The target is a cupin type-2 domain-containing protein from bacteria.

Target sequence: MTKNHFPAAEAETVDAGGGLTRKVGAYNDNLMCVEVSFETGTVAALHSHPHEQITYVVSGRFEFTVGEATYTVGPGDSLYKEPNIVHGATCLEAGVLIDMFTPHREDFL

Starting minibinder sequence: GSERYALVKEIAEAAAAGKATRAVELLDELKEKFNLSENQANKVQFAKELAEPWGRLKNPAIRKAVGEEVLAALSSDDPKVYFIVT

Folding the sequences together gives this model.
């Protein structure tokens, strides 16, 4: 039976430290959405992974590095991150992102 | 500064230069030579995991920012100052 409903009340909030928390939303083997909350000044270090990623900004303001470029983004903006591209972010104003991955981030489970 | 700080600065310089293998060697040296707190040991482990992706960056301004992040994180025992990965 396919799981189609992932209630927020059942999701574990993971404290990633430094003013960042994450909460895994809906997923299967091929897709995953993750809510990420940042406090002002939080830095997500530059890293990479094989997963393709879209980031959608729900609230706040962020400076993202994606590969060799930097973007300042706010609510309603989105970023595409191809497999293995180095990326990171600085939170300029506290806010919430939705990170979407394909395939799923098994390391978050 | 101290011998520890001098090594941390050298690690940051290697990261800023994109020298991932060198950065890992120096991070191992830091761990071997000093009694790191749990907080500092965690930062060293995260830095080792991130060295390869950092080494792929070519833009000098972005490399400089990596060096500054590494220096700040490894120079501080403040548990609120550390690497975060998403």
């Amino acid at each position: 039976m396919t799981k189609n409903h992932f209630p927020a009340a059942e999701a574990e909030t993971v404290d990633a430290g430094g003013g960042l928390t994450r909460k895994v939303g809906a997923y299967n083997d091929n897709l995953m959405c993750v809510e990420v909350s940042f406090e002002t000044g939080t830095v997500a270090a530059l890293h990479s992974h094989p997963h393709e990623q879209i980031t959608y900004v729900v609230s706040g303001r962020f400076e993202f590095t994606v590969g060799e470029a930097t973007y300042t983004v706010g609510p309603g903006d989105s970023l595409y991150k191809e497999p293995n591209i180095v990326h990171g972010a600085t939170c300029l104003e506290a806010g919430v992102l939705i990170d979407m991955f394909t395939p799923h981030r098994e390391d978050f489970l | 500064g101290s011998e520890r700080y001098a090594l941390v600065k050298e690690i940051a310089e290697a990261a800023a230069a994109g020298k991932a293998t060198r950065a890992v060697e120096l991070l191992d040296e830091l761990k071997e030579k000093f009694n790191l707190s749990e907080n500092q040991a965690n930062k060293v482990q995260f830095a080792k995991e991130l060295a390869e992706p950092w080494g792929r960056l070519k833009n000098p301004a972005i490399r400089k920012a990596v060096g500054e992040e590494v220096l700040a994180a490894l120079s501080s025992d403040d548990p609120k100052v550390y690497f975060i990965v998403t």

Every structure and binding effect described here is predicted by computation, not measured.

Q: If the I84Q, T86K design were built, would it beat the starting binder, our first reference?

A: Probably not; it is predicted to fall short. Binder I84 lies against target G17, G18 and L20 and pairs backbones with A45, while binder T86 contacts target L20 and H47. The variant cannot be reliably placed on the target. Losing hydrophobic packing may hurt, but neither swap is isolated.

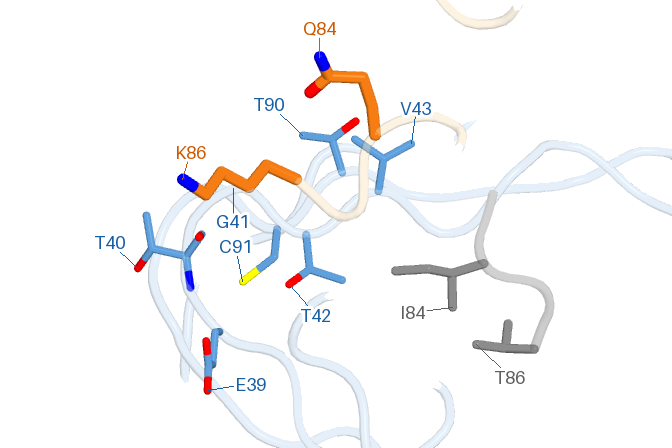
I84Q and T86K overlaid on the reference pose near target T40, G41 and V43, with old side chains gray, new ones orange and target residues blue. Only one of the repeated predictions is pictured each time, with dashes for its possible hydrogen bonds; the description keeps to bonds found in a majority of the models.

Q: Could you tell me whether the L57Q, K58Y design binds more tightly or more loosely than the reference?

A: More loosely, by prediction. Binder L57 rests on target V86, and binder K58 hydrogen-bonds through its backbone to target E68. No dependable complex emerges after the swaps. Polar glutamine is plausibly a poorer partner for valine, though the tyrosine may also contribute.

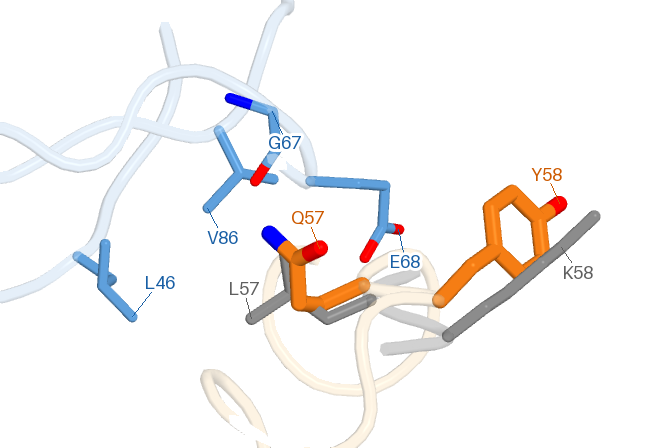
L57Q and K58Y overlaid on the reference pose, with target E68 and V86.

Q: How does the P53T, T86H design compare with the reference in affinity?

A: It is expected to fall short. Binder P53, in helix 3, sits against target H47, which also hydrogen-bonds to the backbone of binder T86. Both swaps thus alter neighbours of one histidine and may disturb the fit around it, although the new contacts are uncertain.

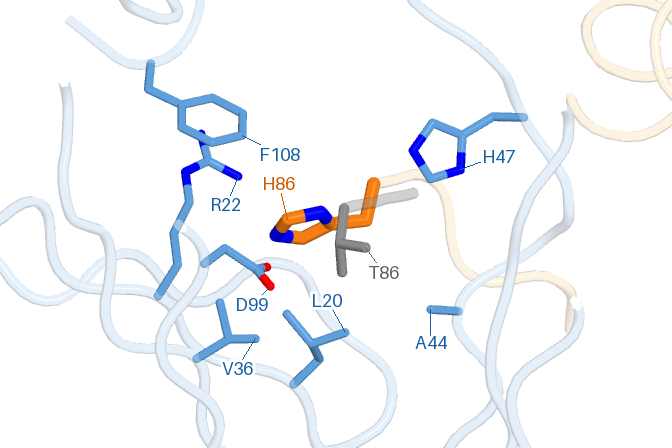
T86H, with target L20, V36, H47 and D99.

Q: Would the binder bind better or worse after T86I alone?

A: Worse, the prediction suggests. Threonine at the binder's last position touches target L20 and makes a backbone hydrogen bond to target H47. Isoleucine looks reasonable beside a leucine, yet this design has no trustworthy bound arrangement. The contacts do not explain the loss.

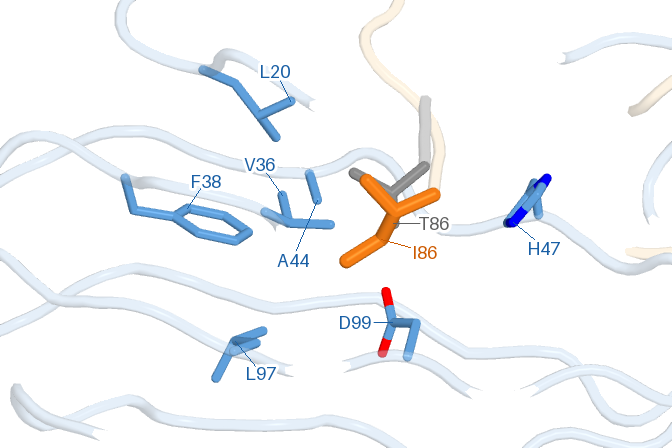
T86I, with target L20, V36, F38 and A44.

Q: Does W54V compromise recognition of the target?

A: Yes, predicted recognition suffers. Binder W54 leans on target L46 and hydrogen-bonds to its backbone. The variant's placement is unclear, but valine is much smaller and has no side-chain donor, so it probably cannot fill either role.

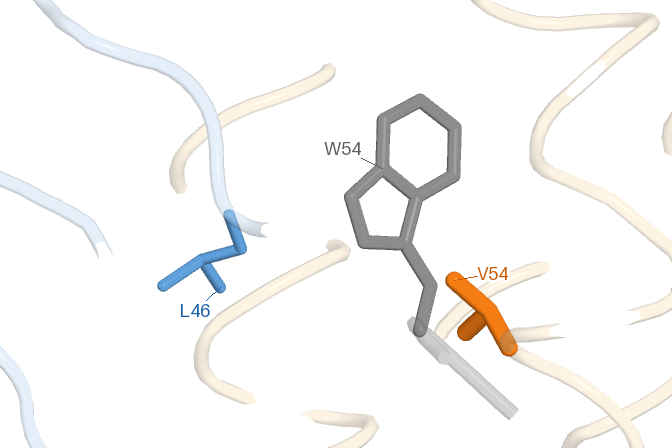
W54V beside target L46.

Q: Would a design carrying A17R and P53K beat the reference?

A: Probably not; its modelled binding is weaker. Binder A17, in helix 1, has no lasting target contact, whereas binder P53 meets target H47. A long, charged lysine may fit there less well than compact proline, but with two swaps and no reliable complex, that remains a guess.

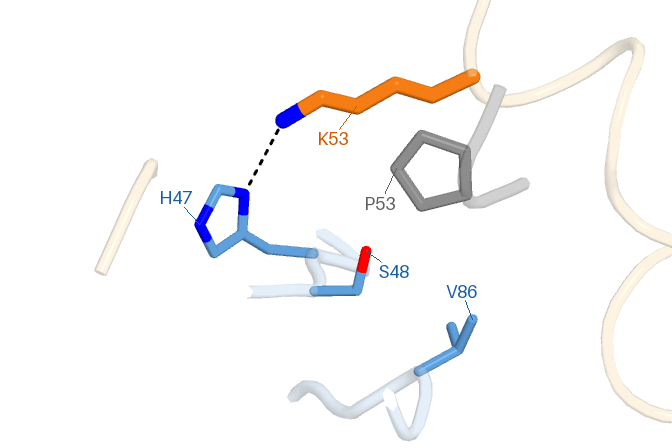
P53K, with target H47, S48 and V86.

Q: Does the W54R, I62E design hold the target more tightly or more loosely?

A: More loosely, as computed. In the reference, binder W54 engages target L46, and binder I62 in helix 4 lies against target T65 and E68. The new geometry is unresolved. Both swaps put charge where hydrophobic groups were, and the glutamate might be repelled by target E68.

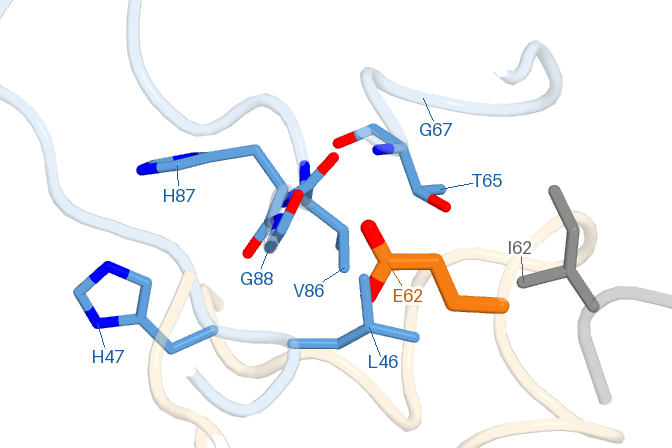
I62E overlaid on the reference pose, with target L46, T65 and V86.

Q: I would like to know how the V66A, E69Q design compares with the reference, still the starting binder.

A: It is predicted to outperform it by far. Binder E69 only grazes target V43, A45 and L46, whereas Q69 settles against all three and hydrogen-bonds to the L46 backbone. Binder position 66 just brushes target L46 before and after, and the binder's T86 backbone gains a hydrogen bond to target R105.

A neutral amide is easier to bury than a carboxylate and can donate a hydrogen bond, which could explain the gain, though V66A may share the credit. Both swaps enter the new reference.

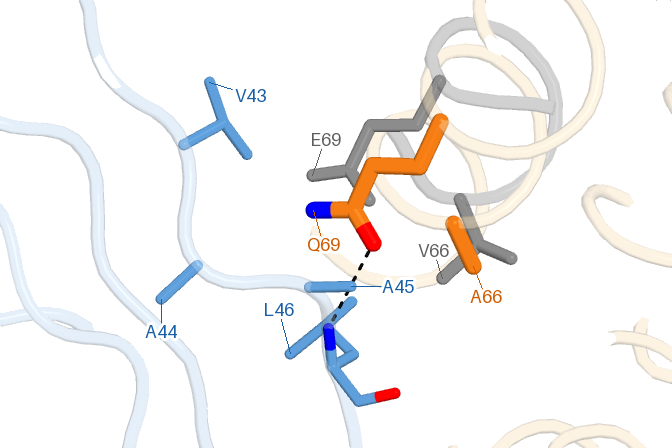
E69Q and V66A, with target V43, A44, A45 and L46.

Q: Is binding better or worse after K58N and V85N?

A: Much worse, in the prediction. Binder K58 bonds to target E68 through its backbone, and binder V85 nestles against target H47. The variant finds no convincing position. Asparagine could in principle keep a backbone bond, so lost valine packing is a plausible but unproven cause.

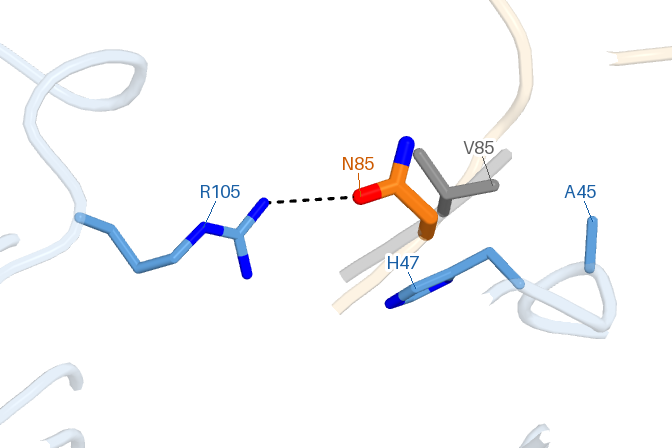
V85N, with target A45, H47 and R105.

Q: Does L57I compromise recognition?

A: Yes, modelled recognition drops sharply. Binder L57 contacts target V86, and with isoleucine the complex can no longer be modelled with confidence. The two residues share size and hydrophobicity, so shape probably matters: isoleucine branches closer to the backbone and may not suit this loop.

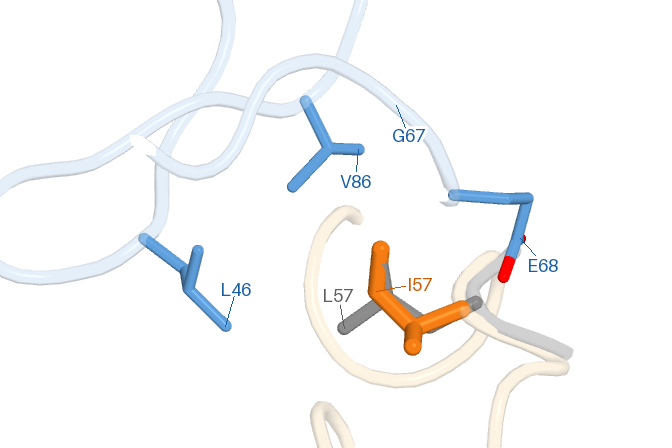
L57I, with target L46, G67, E68 and V86.

Q: Assuming the L50R design were built, would it beat the reference?

A: Probably not; it is expected to fall far short. Binder L50, in helix 3, presses against target H47. Where the arginine would sit is uncertain, but its flexible, charged side chain likely makes a poor substitute for leucine's nonpolar surface against the ring.

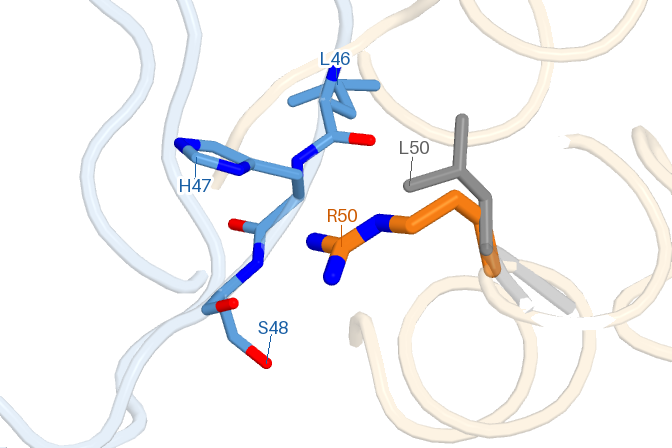
L50R overlaid on the reference pose, with target L46, H47 and S48.

Q: Would you say the Y82S, V85P design binds more tightly or more loosely?

A: Far more loosely, by prediction. Binder Y82 hydrogen-bonds to the backbone of target A16 and G17, and binder V85 touches target H47. No clear binding mode remains. Serine may be too short to reach, and proline may distort the tail next to its backbone pairing with target A45.

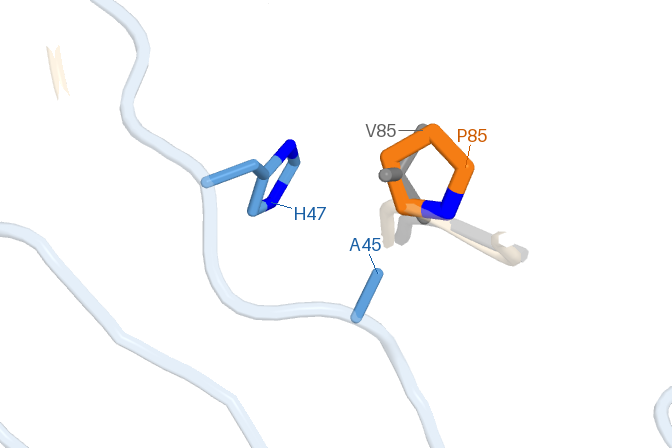
V85P, with target A45 and H47.

Q: How does affinity with Q69E and P79K compare with the reference?

A: Computed affinity falls far short. Binder E69 keeps the glutamine's contacts with target V43, A45 and L46, including the hydrogen bond, and binder position 79 has no stable contact either way. Binder T86 loses its packing with target L20 and trades a backbone bond to target R105 for one to H49.

Burying a charge at 69 may be costly even when contacts look unchanged, consistent with the earlier gain, but P79K could also matter. Neither swap is kept.

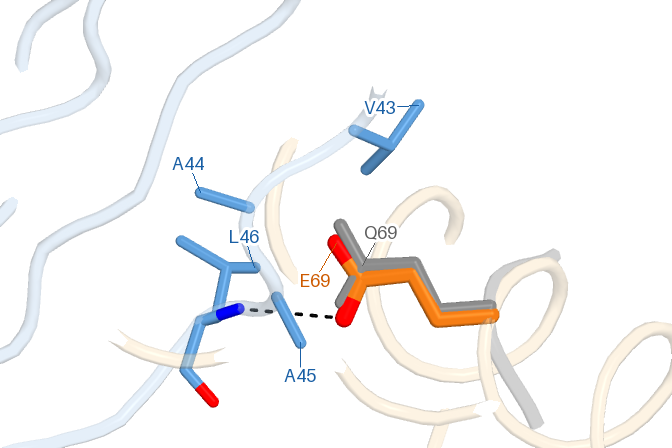
Q69E, with target V43, A44, A45 and L46.

Q: Would the binder bind better or worse after A65K?

A: Far better, the prediction says. Binder A65, in helix 4, hardly reaches target L46, while K65 forms a salt bridge with target E63. Lysine appears to supply both the length and the charge to use this acidic partner. This design becomes the reference.

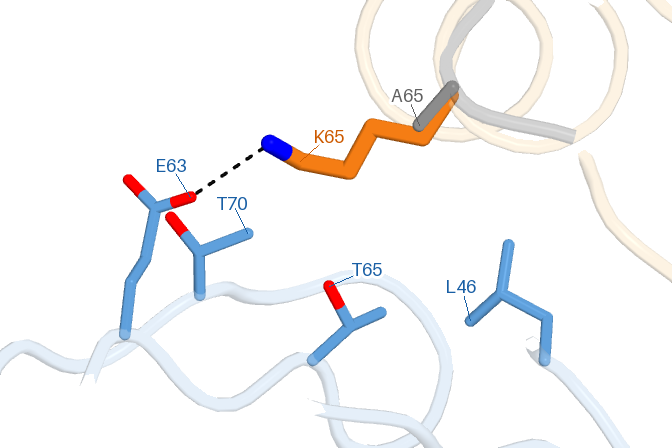
A65K, with target L46, E63, T65 and T70.

Q: Do L57F and Y82I together compromise recognition?

A: Yes, predicted recognition is badly compromised. Binder L57 lies on target V86, and binder Y82 bonds to the backbone of target A16. The new contacts cannot be trusted. Phenylalanine may be too bulky for a shape-sensitive spot, and isoleucine's side chain cannot hydrogen-bond; either could be responsible.

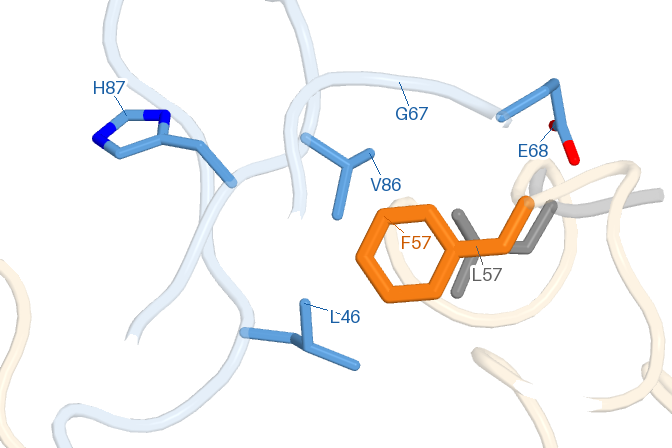
L57F overlaid on the reference pose, with target L46, E68 and V86.

Q: If built, would the R56T, N59K design beat the reference?

A: Probably not; its modelled binding is much weaker. Binder R56 hydrogen-bonds to target S48 and the N84 backbone, whereas T56 merely skims target E68 and V86. Binder K59 keeps the asparagine's hydrogen bonds to target E68 and adds packing there, but binder I62 loses touch with target A69 and T70. Losing arginine's reach seems the likeliest cause, though it is not tested alone.

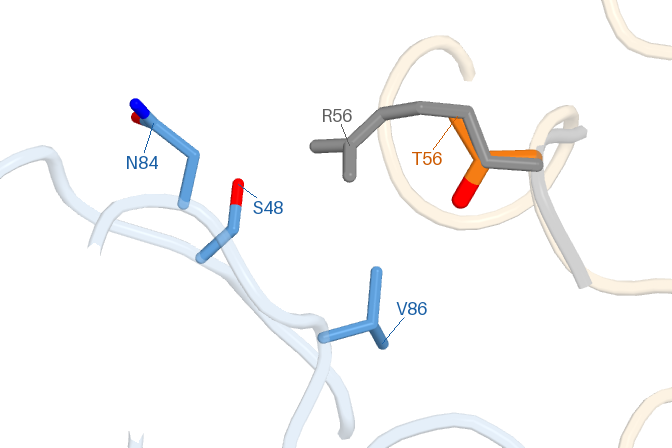
R56T, with target S48, N84 and V86.

Q: Could you tell me whether K65H makes binding tighter or looser?

A: Much looser, as computed. The salt bridge from binder K65 to target E63 disappears, leaving H65 in glancing contact with target L46, E63 and T65. Histidine is shorter and mostly uncharged at neutral pH, which supports the idea that this position needs a long cation.

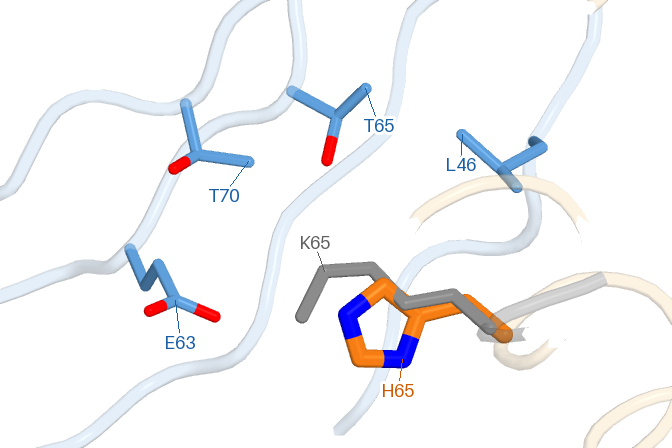
K65H, with target L46, E63, T65 and T70.

Q: How does the Y82R, T86I design compare with the reference in affinity?

A: It is predicted to outperform the reference, and both swaps are kept. Binder R82 preserves the tyrosine's hydrogen bond to the target A16 backbone. Binder I86 retains contact with target L20 and adds V36, F38 and A44, while its backbone bond moves from target R105 to H47. Binder V85 also gains contact with target A45.

Filling this hydrophobic patch may help, yet T86I alone fares worse in the starting binder. The gain could therefore come from Y82R, or from isoleucine working only alongside the other swaps.

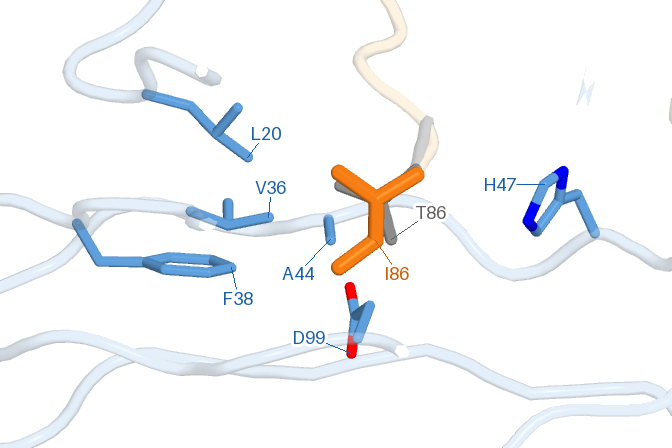
T86I, with target L20, V36, F38, A44 and H47.

The best design overall carries A65K, V66A, E69Q, Y82R and T86I, and is predicted to bind far better than the start.

Final sequence: GSERYALVKEIAEAAAAGKATRAVELLDELKEKFNLSENQANKVQFAKELAEPWGRLKNPAIRKKAGEQVLAALSSDDPKVRFIVI

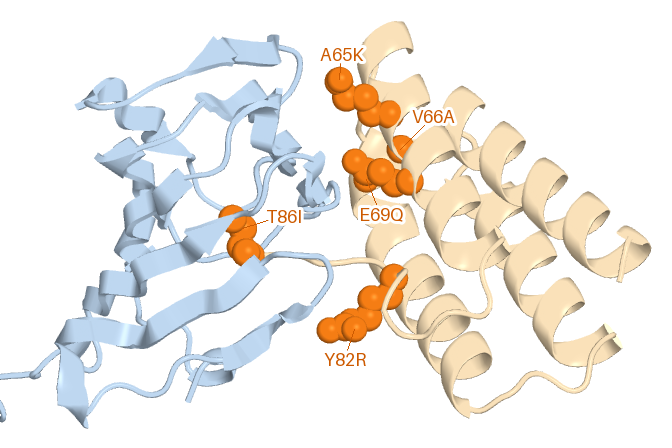
The whole final complex, with the target pale blue, the binder pale orange and side chains that differ from the start as orange spheres.

The predictions favor a binder that engages this target through three regions. In helix 3 and the following loop, they favor L50 and P53 against target H47, W54 bonding to the target L46 backbone, a long donor such as R56 reaching target S48 and N84, and leucine's particular shape at 57 against target V86. The backbone at binder positions 58 and 59 holds target E68.

In helix 4, they favor hydrophobic I62, a lysine at 65 for target E63, and neutral Q69, accompanied by small A66, against target V43, A45 and L46. In the binder's tail, they favor a long hydrogen-bond donor at 82 and nonpolar residues at 83 to 85, with I84 pairing backbones with target A45. Isoleucine at 86 suits the patch around target L20, but is favored only in the company of the other retained swaps.

The predictions argue against putting polar or charged groups at the binder's nonpolar contacts, placing acids at 62 or 69, shortening the side chains at 54, 56, 65 or 82, and assuming that a swap as mild as leucine to isoleucine is harmless. Several of these lessons rest on paired swaps; the most direct evidence is at binder positions 50, 54, 57 and 65.